User: A greasy helical surface edged by lysines and polar loops: how does a minibinder cover it without stranding charged groups away from water? The site belongs to the polyketide cyclase / dehydrase and lipid transferase of Brachyspira pilosicoli.

Target: MISLFIYKNIMIKSNINKIINCNIKDVFNRVSDFQNYYWRNDIIKVEILSDTNFIEYSKDGYKTFFEITLLENCKSIKLNLENENIKGYFIGNFKCIDNDKTLIDFTEYIEVKNFLKKIIMMPFIKPYINKQQNQYVNDLINSFNK

Starting binder: MTFKEYLEKVKSIDGIDPRLYNYLADQEDNSGLITKILDGEDPDEDAAEQLASDFFDFLKENGFKLRI

The predicted pose of the binder on its target:
């Protein structure tokens, strides 16, 4: 009851559905290989902390802490995420269409941690998260294009 | 909420740097896009993303600690 109200009132949702012209095993492996970030335009470094925790360092110098909460081979990835200004979680779902096509369904839920920063960022945060998620999916698609 | 109400909320933040709300006023005057977002309209997706990108670039270029 209380968590339902908090969830509805404080989280910004961004969702992308796409068909990737690549086998589900290859798509899932690329997304889940967090250390091998060469295909990402926005990341300059990844630091592995443990089997379940890693840090991404962005081009802008921000670091984001990730915790793997679910990893189902060729089905689903769930990550908690947090940096100085935001917290939230990612849900990645993968479905095989055929040997050469994968449906991805990627969703992020984001909350600005500071109330005053939330006021300032209110008009900008959803379109910004949408842009970041689109870039991620485009980088993923492009990593298979040759 | 209206842009005027939004901007007054931003201005009322203790210690706020005037460069921030001057930027917001200038961007709204040039495009009217912040008003559309605040009204709950579905703005052109590319325009909204560019507006947000420009805002966070402005924050970075001016040393504001509001980056995500």
């Amino acid at each position: 009851m209380i968590s339902l109200f908090i969830y509805k009132n404080i989280m910004i949702k961004s969702n992308i559905n796409k068909i990737i012209n690549c086998n589900i095993k290859d798509v899932f492996n690329r997304v889940s290989d967090f250390q091998n970030y060469y295909w990402r335009n926005d990341i300059i470094k990844v630091e592995i902390l443990s089997d379940t925790n890693f840090i991404e360092y962005s081009k802008d110098g921000y670091k984001t802490f990730f915790e793997i909460t679910l990893l189902e081979n060729c089905k689903s990835i769930k990550l908690n995420l947090e940096n100085e200004n935001i917290k939230g979680y990612f849900i990645g779902n993968f479905k095989c269409i055929d040997n050469d096509k994968t449906l991805i369904d990627f969703t992020e839920y984001i909350e600005v941690k500071n109330f005053l920063k939330k006021i300032i960022m209110m008009p900008f945060i959803k379109p910004y998260i949408n842009k970041q998620q689109n870039q991620y999916v485009n980088d993923l698609i492009n990593s298979f294009n040759k | 909420m209206t842009f005027k109400e939004y901007l007054e909320k931003v201005k009322s933040i203790d210690g706020i740097d005037p460069r921030l709300y001057n930027y917001l006023a200038d961007q709204e005057d040039n495009s009217g896009l912040i008003t559309k977002i605040l009204d709950g309209e579905d703005p052109d997706e590319d325009a909204a993303e560019q507006l947000a990108s420009d805002f966070f670039d402005f924050l970075k270029e001016n040393g504001f600690k509001l980056r995500i």

Advisor: It has to match both shape and polarity. All structures and binding effects here are computed estimates, untested by experiment. Each variant carries swaps in the binder and is compared with the incumbent, the best design so far.

User: Up, down or flat: how does F55M affect binding?

Advisor: Down, in the prediction. The binder's Phe55, in helix 4, lies against target Ile120 and Phe124. Methionine keeps only Phe124, and binder Phe56 loses that ring too. A flexible chain probably fills this space less well than an aromatic one.

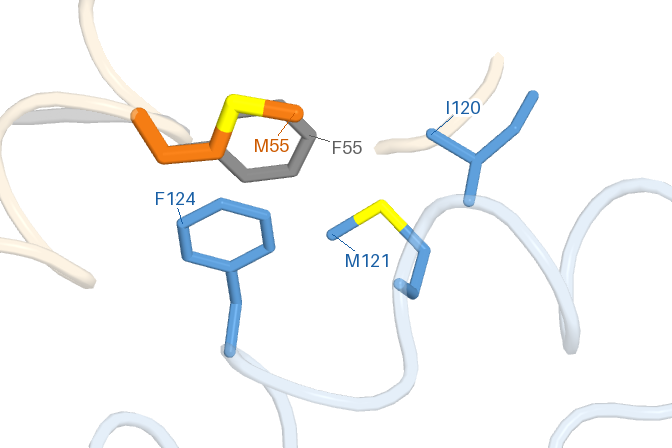
F55M beside target Ile120, Met121 and Phe124, with the old side chain gray, the new one orange and target residues blue. Only one of the repeated predictions is pictured each time, with dashes for its possible hydrogen bonds; the text follows the consensus of the predictions, so the two can differ.

User: How does S53K+F64H+K65F rank against the incumbent?

Advisor: About level, as modeled. Binder position 53 still meets target Lys131, and 64 makes no lasting contact either way. Position 65 loses its backbone hydrogen bond to target Lys117, while binder Phe55 gains target Met121. Gains and losses may cancel.

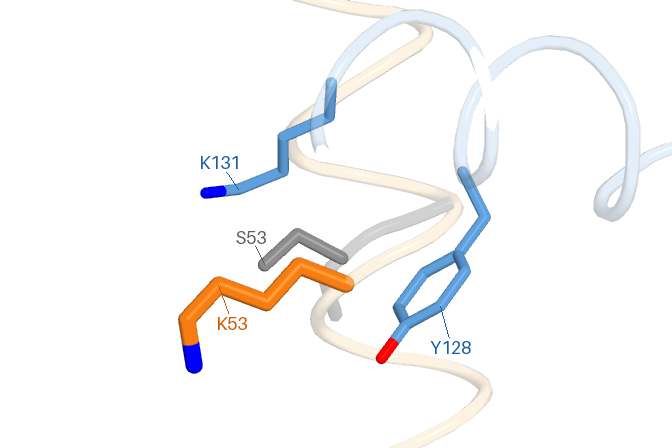
S53K with target Tyr128 and Lys131.

User: Does L51A+F55I+K65R compromise recognition?

Advisor: Yes, predicted recognition suffers. In the binder, Ala51 hardly reaches target Phe124, Ile55 loses target Ile120, and Phe56 slips off Phe124. The new Arg65 forms a salt bridge with target Glu84, apparently too little to repay the thinner hydrophobic cover.

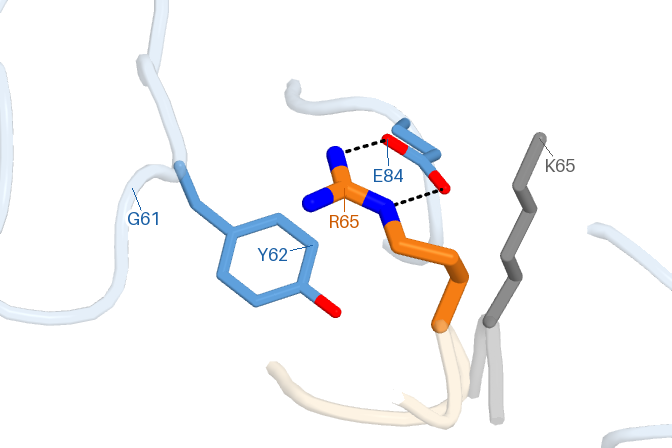
K65R with target Tyr62 and Glu84.

User: Say whether Y6K+F55V+I68Q raises binding.

Advisor: It doesn't; predicted binding falls sharply, with no reliable placement of the binder. Its Tyr6, in helix 1, normally hydrogen-bonds to the backbone of target Ile120, and its Ile68 nestles against target Ile86, Ile125 and Tyr128. Making both less hydrophobic while shrinking Phe55 plausibly removes too much grip.

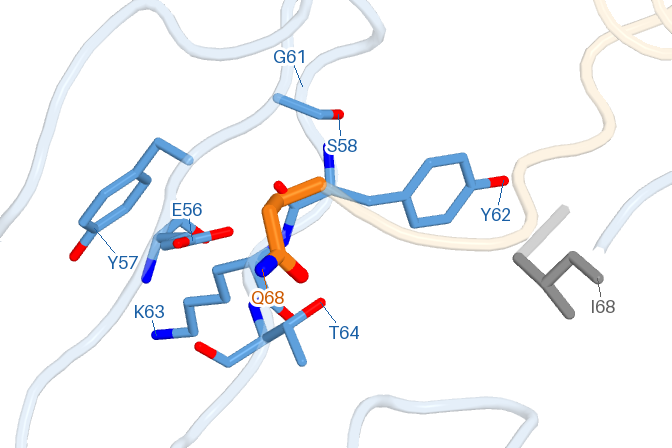
I68Q overlaid on the incumbent's pose, near target Tyr57, Tyr62 and Lys63.

User: What's the likely effect of I68F?

Advisor: Likely a loss in binding. The binder's last residue keeps its hydrophobic partners, adding target Met121 and a backbone hydrogen bond to target Tyr62. However, the salt bridge from binder Lys60 to target Asp60 disappears. The larger ring may shift the tail.

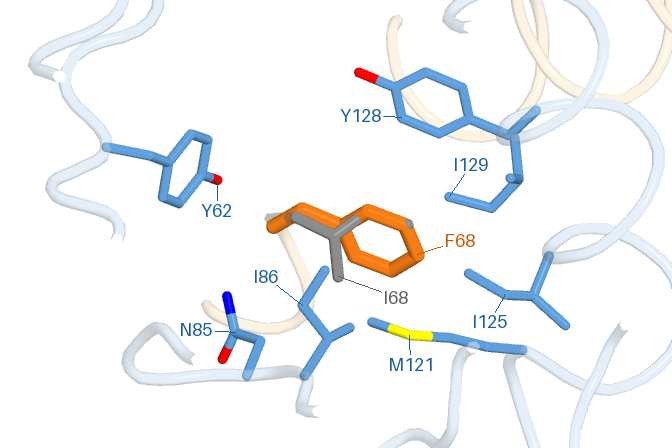
I68F with target Tyr62, Ile86, Met121, Ile125 and Tyr128.

User: Is I34W up, down or flat?

Advisor: Far down, by prediction. The binder's Ile34, in helix 3, rests on target Pro123 and Phe124. With tryptophan, no dependable complex emerges, which suggests the indole is too bulky here.

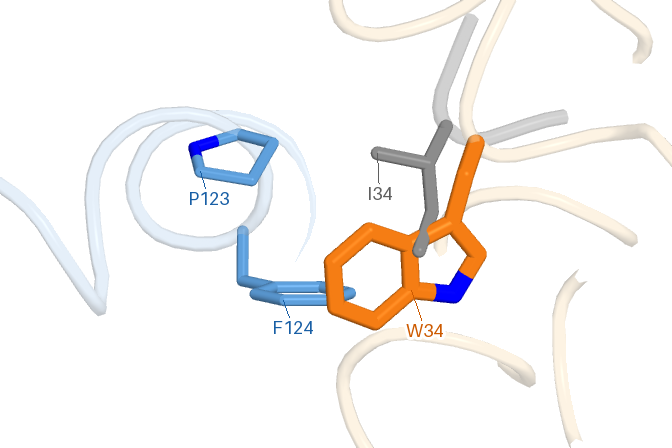
I34W with target Pro123 and Phe124.

User: Where does Y6G+A48Y+K65Y rank?

Advisor: Far below the incumbent in predicted binding, with the docking unresolved. Glycine removes the binder ring covering target Ile120 and Pro123, while tyrosine at 48 may crowd target Pro127. Position 65 changes too, so the blame can't be assigned.

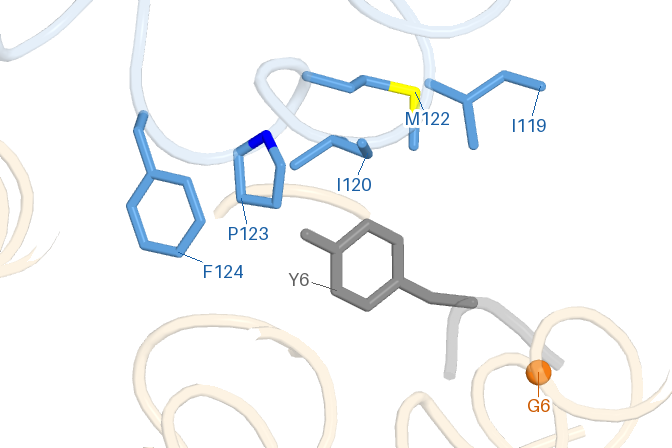
Y6G overlaid on the incumbent's pose, near target Ile120 and Pro123.

User: Does K9A+E49Q+R67Q compromise recognition?

Advisor: No, predicted recognition improves, making this the incumbent. Binder Gln49 gives up glutamate's hydrogen bond to target Asn134, keeps Lys131 and adds Pro127. Binder Gln67 preserves the contacts with target Tyr62 and Asn85, and position 9 still only grazes target Ile119. Neutral groups may be cheaper to bury at the rim, though no swap is tested alone.

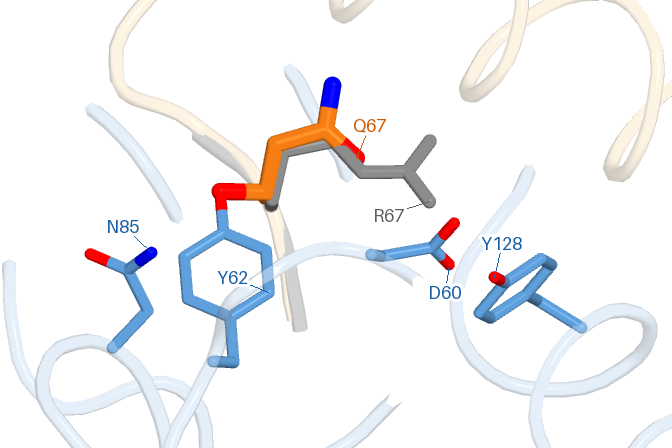
R67Q with target Asp60, Tyr62 and Asn85.

User: Say whether L20A+L51F+A52Q raises binding.

Advisor: It doesn't; the model shows a large drop and no settled arrangement. Shortening binder Leu20, in helix 2, removes cover for target Ile120. Larger residues at 51 and 52 probably crowd target Phe124, with glutamine also bringing polarity into a greasy spot.

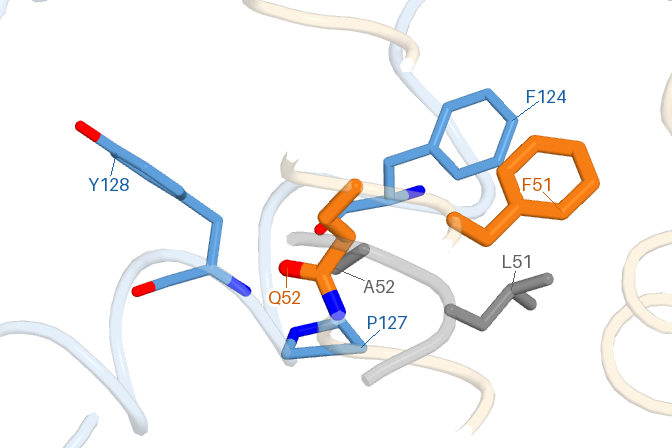
A52Q and L51F with target Phe124, Pro127 and Tyr128.

User: What should I expect from I34M+F56V+K65F?

Advisor: Likely weaker binding. Binder Met34 keeps isoleucine's partners, and Phe65 trades a backbone hydrogen bond for contact with target Tyr62. The main suspect is binder Val56, which holds target Tyr128 but no longer reaches Met121 or Phe124.

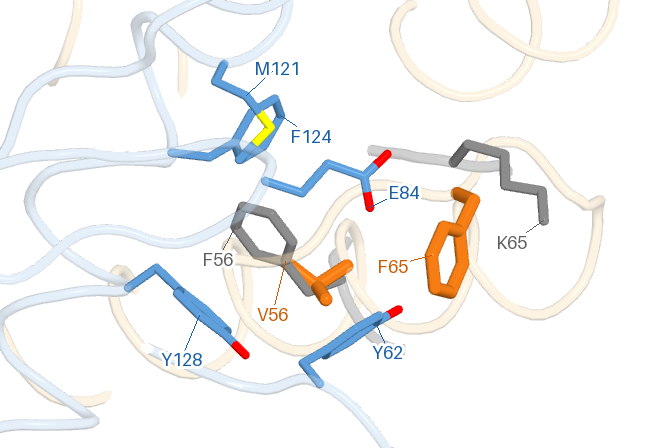
F56V and K65F with target Tyr62, Met121, Phe124 and Tyr128.

User: Up, down or flat for L24R+L38M+F55M?

Advisor: Steeply down in the prediction, with no trustworthy binding mode. The binder's Leu24 and Phe55 both touch target Phe124, and its Leu38 touches target Pro123. F55M is already unfavorable alone, and a charge at 24 plausibly compounds it.

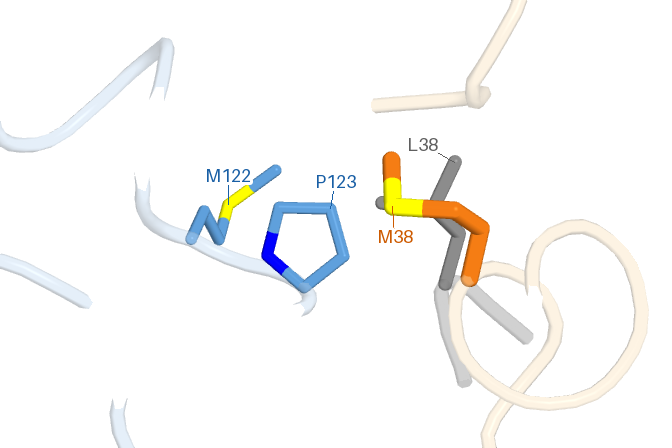
L38M overlaid on the incumbent's pose, near target Met122 and Pro123.

User: How does L51I rank?

Advisor: Level with the incumbent, as computed. Both isomers contact target Phe124, so this helix 4 position seems to tolerate different branching at equal size.

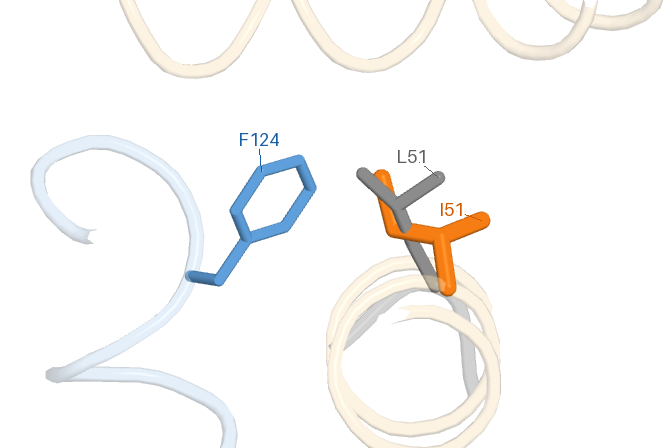
L51I with target Phe124.

User: Does L66F compromise recognition?

Advisor: No, it is predicted to improve, and the swap is carried forward. This binder tail position keeps target Lys117, Ile120 and Met121. Nearby, binder Phe55 gains target Met121, and binder Lys65 adds a backbone hydrogen bond to target Asn85. The ring probably fills the hollow better and steadies the tail.

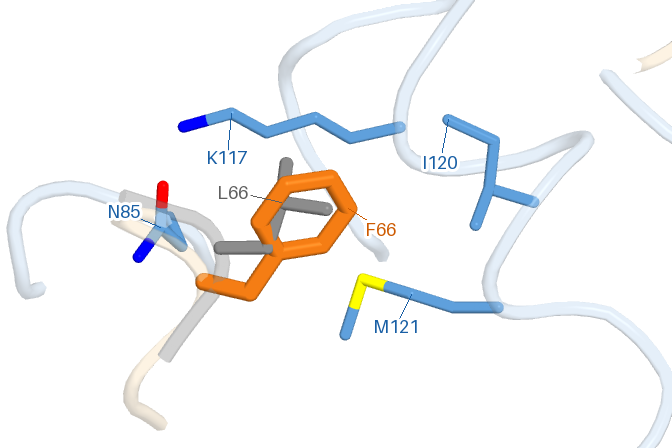
L66F with target Asn85, Lys117, Ile120 and Met121.

User: Say whether A52V raises binding.

Advisor: It doesn't; modeled binding drops a long way. Binder Ala52 fits against target Phe124, Pro127 and Tyr128. Valine loses Phe124, and binder Gln49 and Ser53 lose target Pro127 and Lys131, respectively. Despite new hydrogen bonds elsewhere, the extra methyl groups seem to wedge helix 4 out of place.

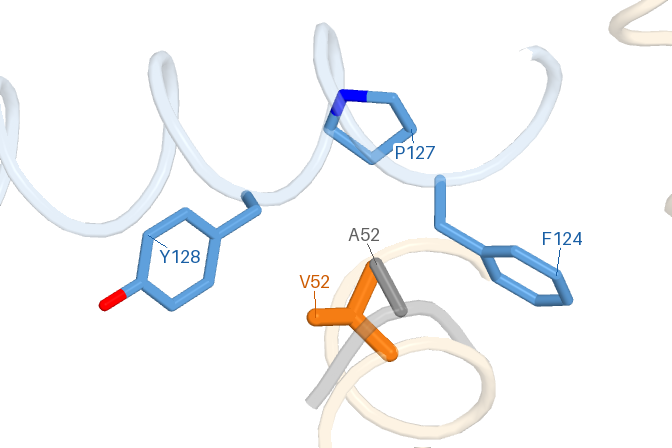
A52V with target Phe124, Pro127 and Tyr128.

User: What's the likely effect of S12D+D39N+P43Y?

Advisor: Likely a gain, and this becomes the incumbent. Binder positions 12 and 39 stay off the target, while the new loop residue Tyr43 only brushes target Lys126, Pro127 and Asn130. Binder Leu38 gains target Met122 as binder Ile34 loses target Phe124. These contacts don't clearly explain the gain.

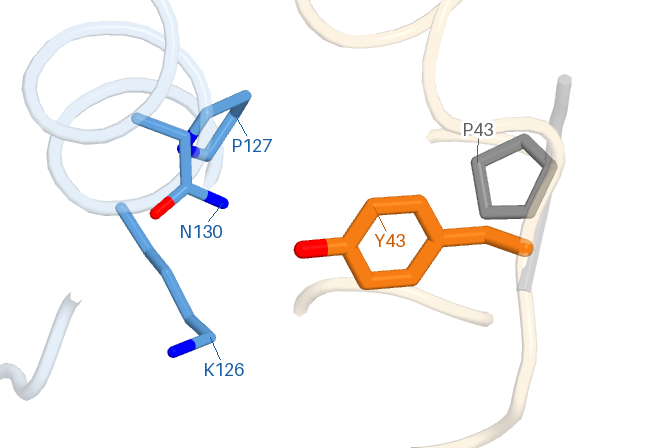
P43Y with target Lys126, Pro127 and Asn130.

User: Is E5Q+V10I+I37L up, down or flat?

Advisor: Flat, by prediction. Binder Ile10 adds target Ile119 to Ile120, binder Leu37 keeps target Pro123 and Pro127, and position 5 stays outside the interface. The chemistry changes little.

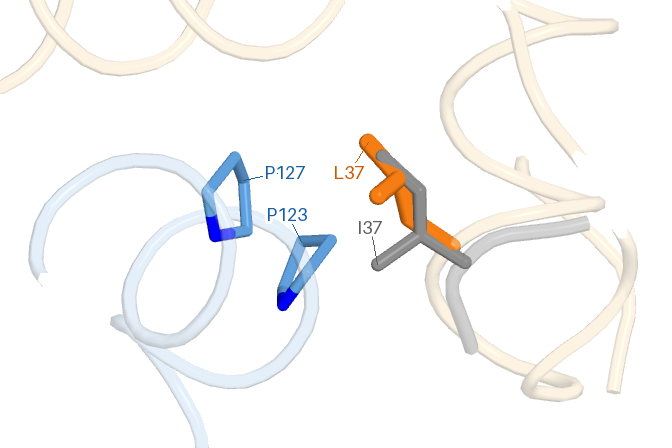
I37L with target Pro123 and Pro127.

User: Where does L38I+A48L+F56I rank?

Advisor: Far below the incumbent in the model, which finds no convincing complex. Binder Leu38 normally covers target Met122 and Pro123. Reshaping it, enlarging binder Ala48 against target Pro127 and removing the ring at 56 could each spoil the fit.

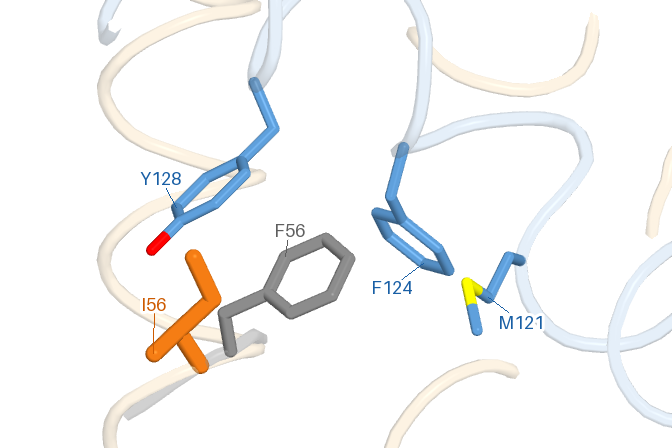
F56I overlaid on the incumbent's pose, near target Met121, Phe124 and Tyr128.

User: Does K65H compromise recognition?

Advisor: No, predicted recognition is essentially unaffected, so lysine stays. Histidine retains the hydrogen bonds to target Asn85 and Lys117. These run through the backbone, which may explain why the side chain matters little.

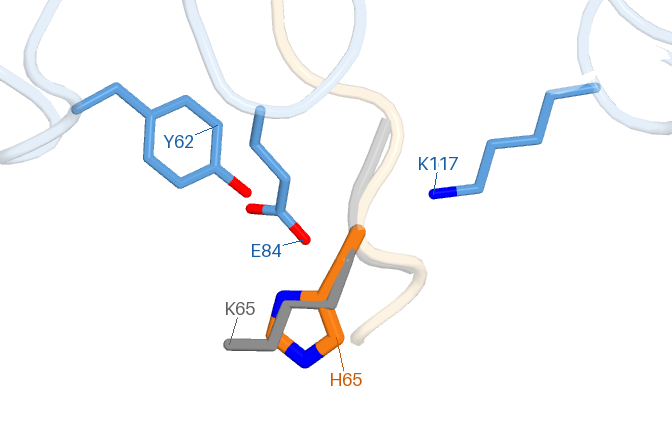
K65H with target Tyr62, Glu84 and Lys117.

User: Which design comes out best?

Advisor: The one carrying K9A+S12D+D39N+P43Y+E49Q+L66F+R67Q, predicted to bind far better than the start, with a confidently modeled interface.

Final binder: MTFKEYLEAVKDIDGIDPRLYNYLADQEDNSGLITKILNGEDYDEDAAQQLASDFFDFLKENGFKFQI

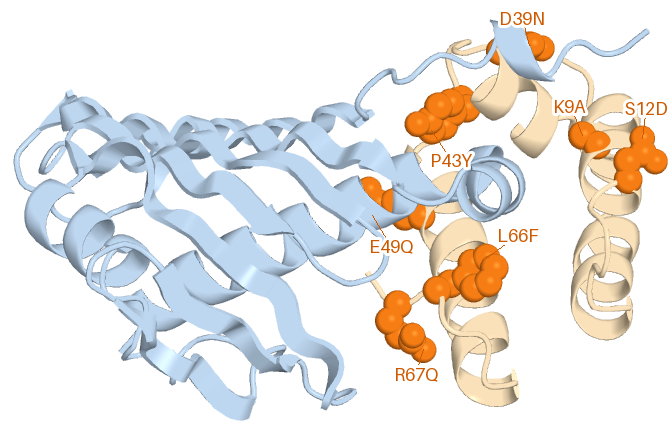
The final complex, with the target pale blue, the binder pale orange and side chains that differ from the start as orange spheres.

User: What does this target want from a binder?

Advisor: The predictions favor close hydrophobic cover of the target stretch from Ile120 to Tyr128, centered on Phe124. On the binder, that means phenylalanine at 55 and 66, isoleucine at 68, leucine or isoleucine at 51, and alanine at 52. Tyr6, Phe56, Ala48 and the aliphatic residues at 20, 24, 34 and 38 also look worth keeping, though most are tested only in combination.

At the rim, the favored binder has neutral glutamines at 49 and 67, a salt bridge from Lys60 to target Asp60, and tail backbone hydrogen bonds to target Asn85 and Lys117. The predictions argue against added bulk at 34, 52 or 68, against losing the aromatic rings, and, more tentatively, against polar or charged groups in the hydrophobic patch.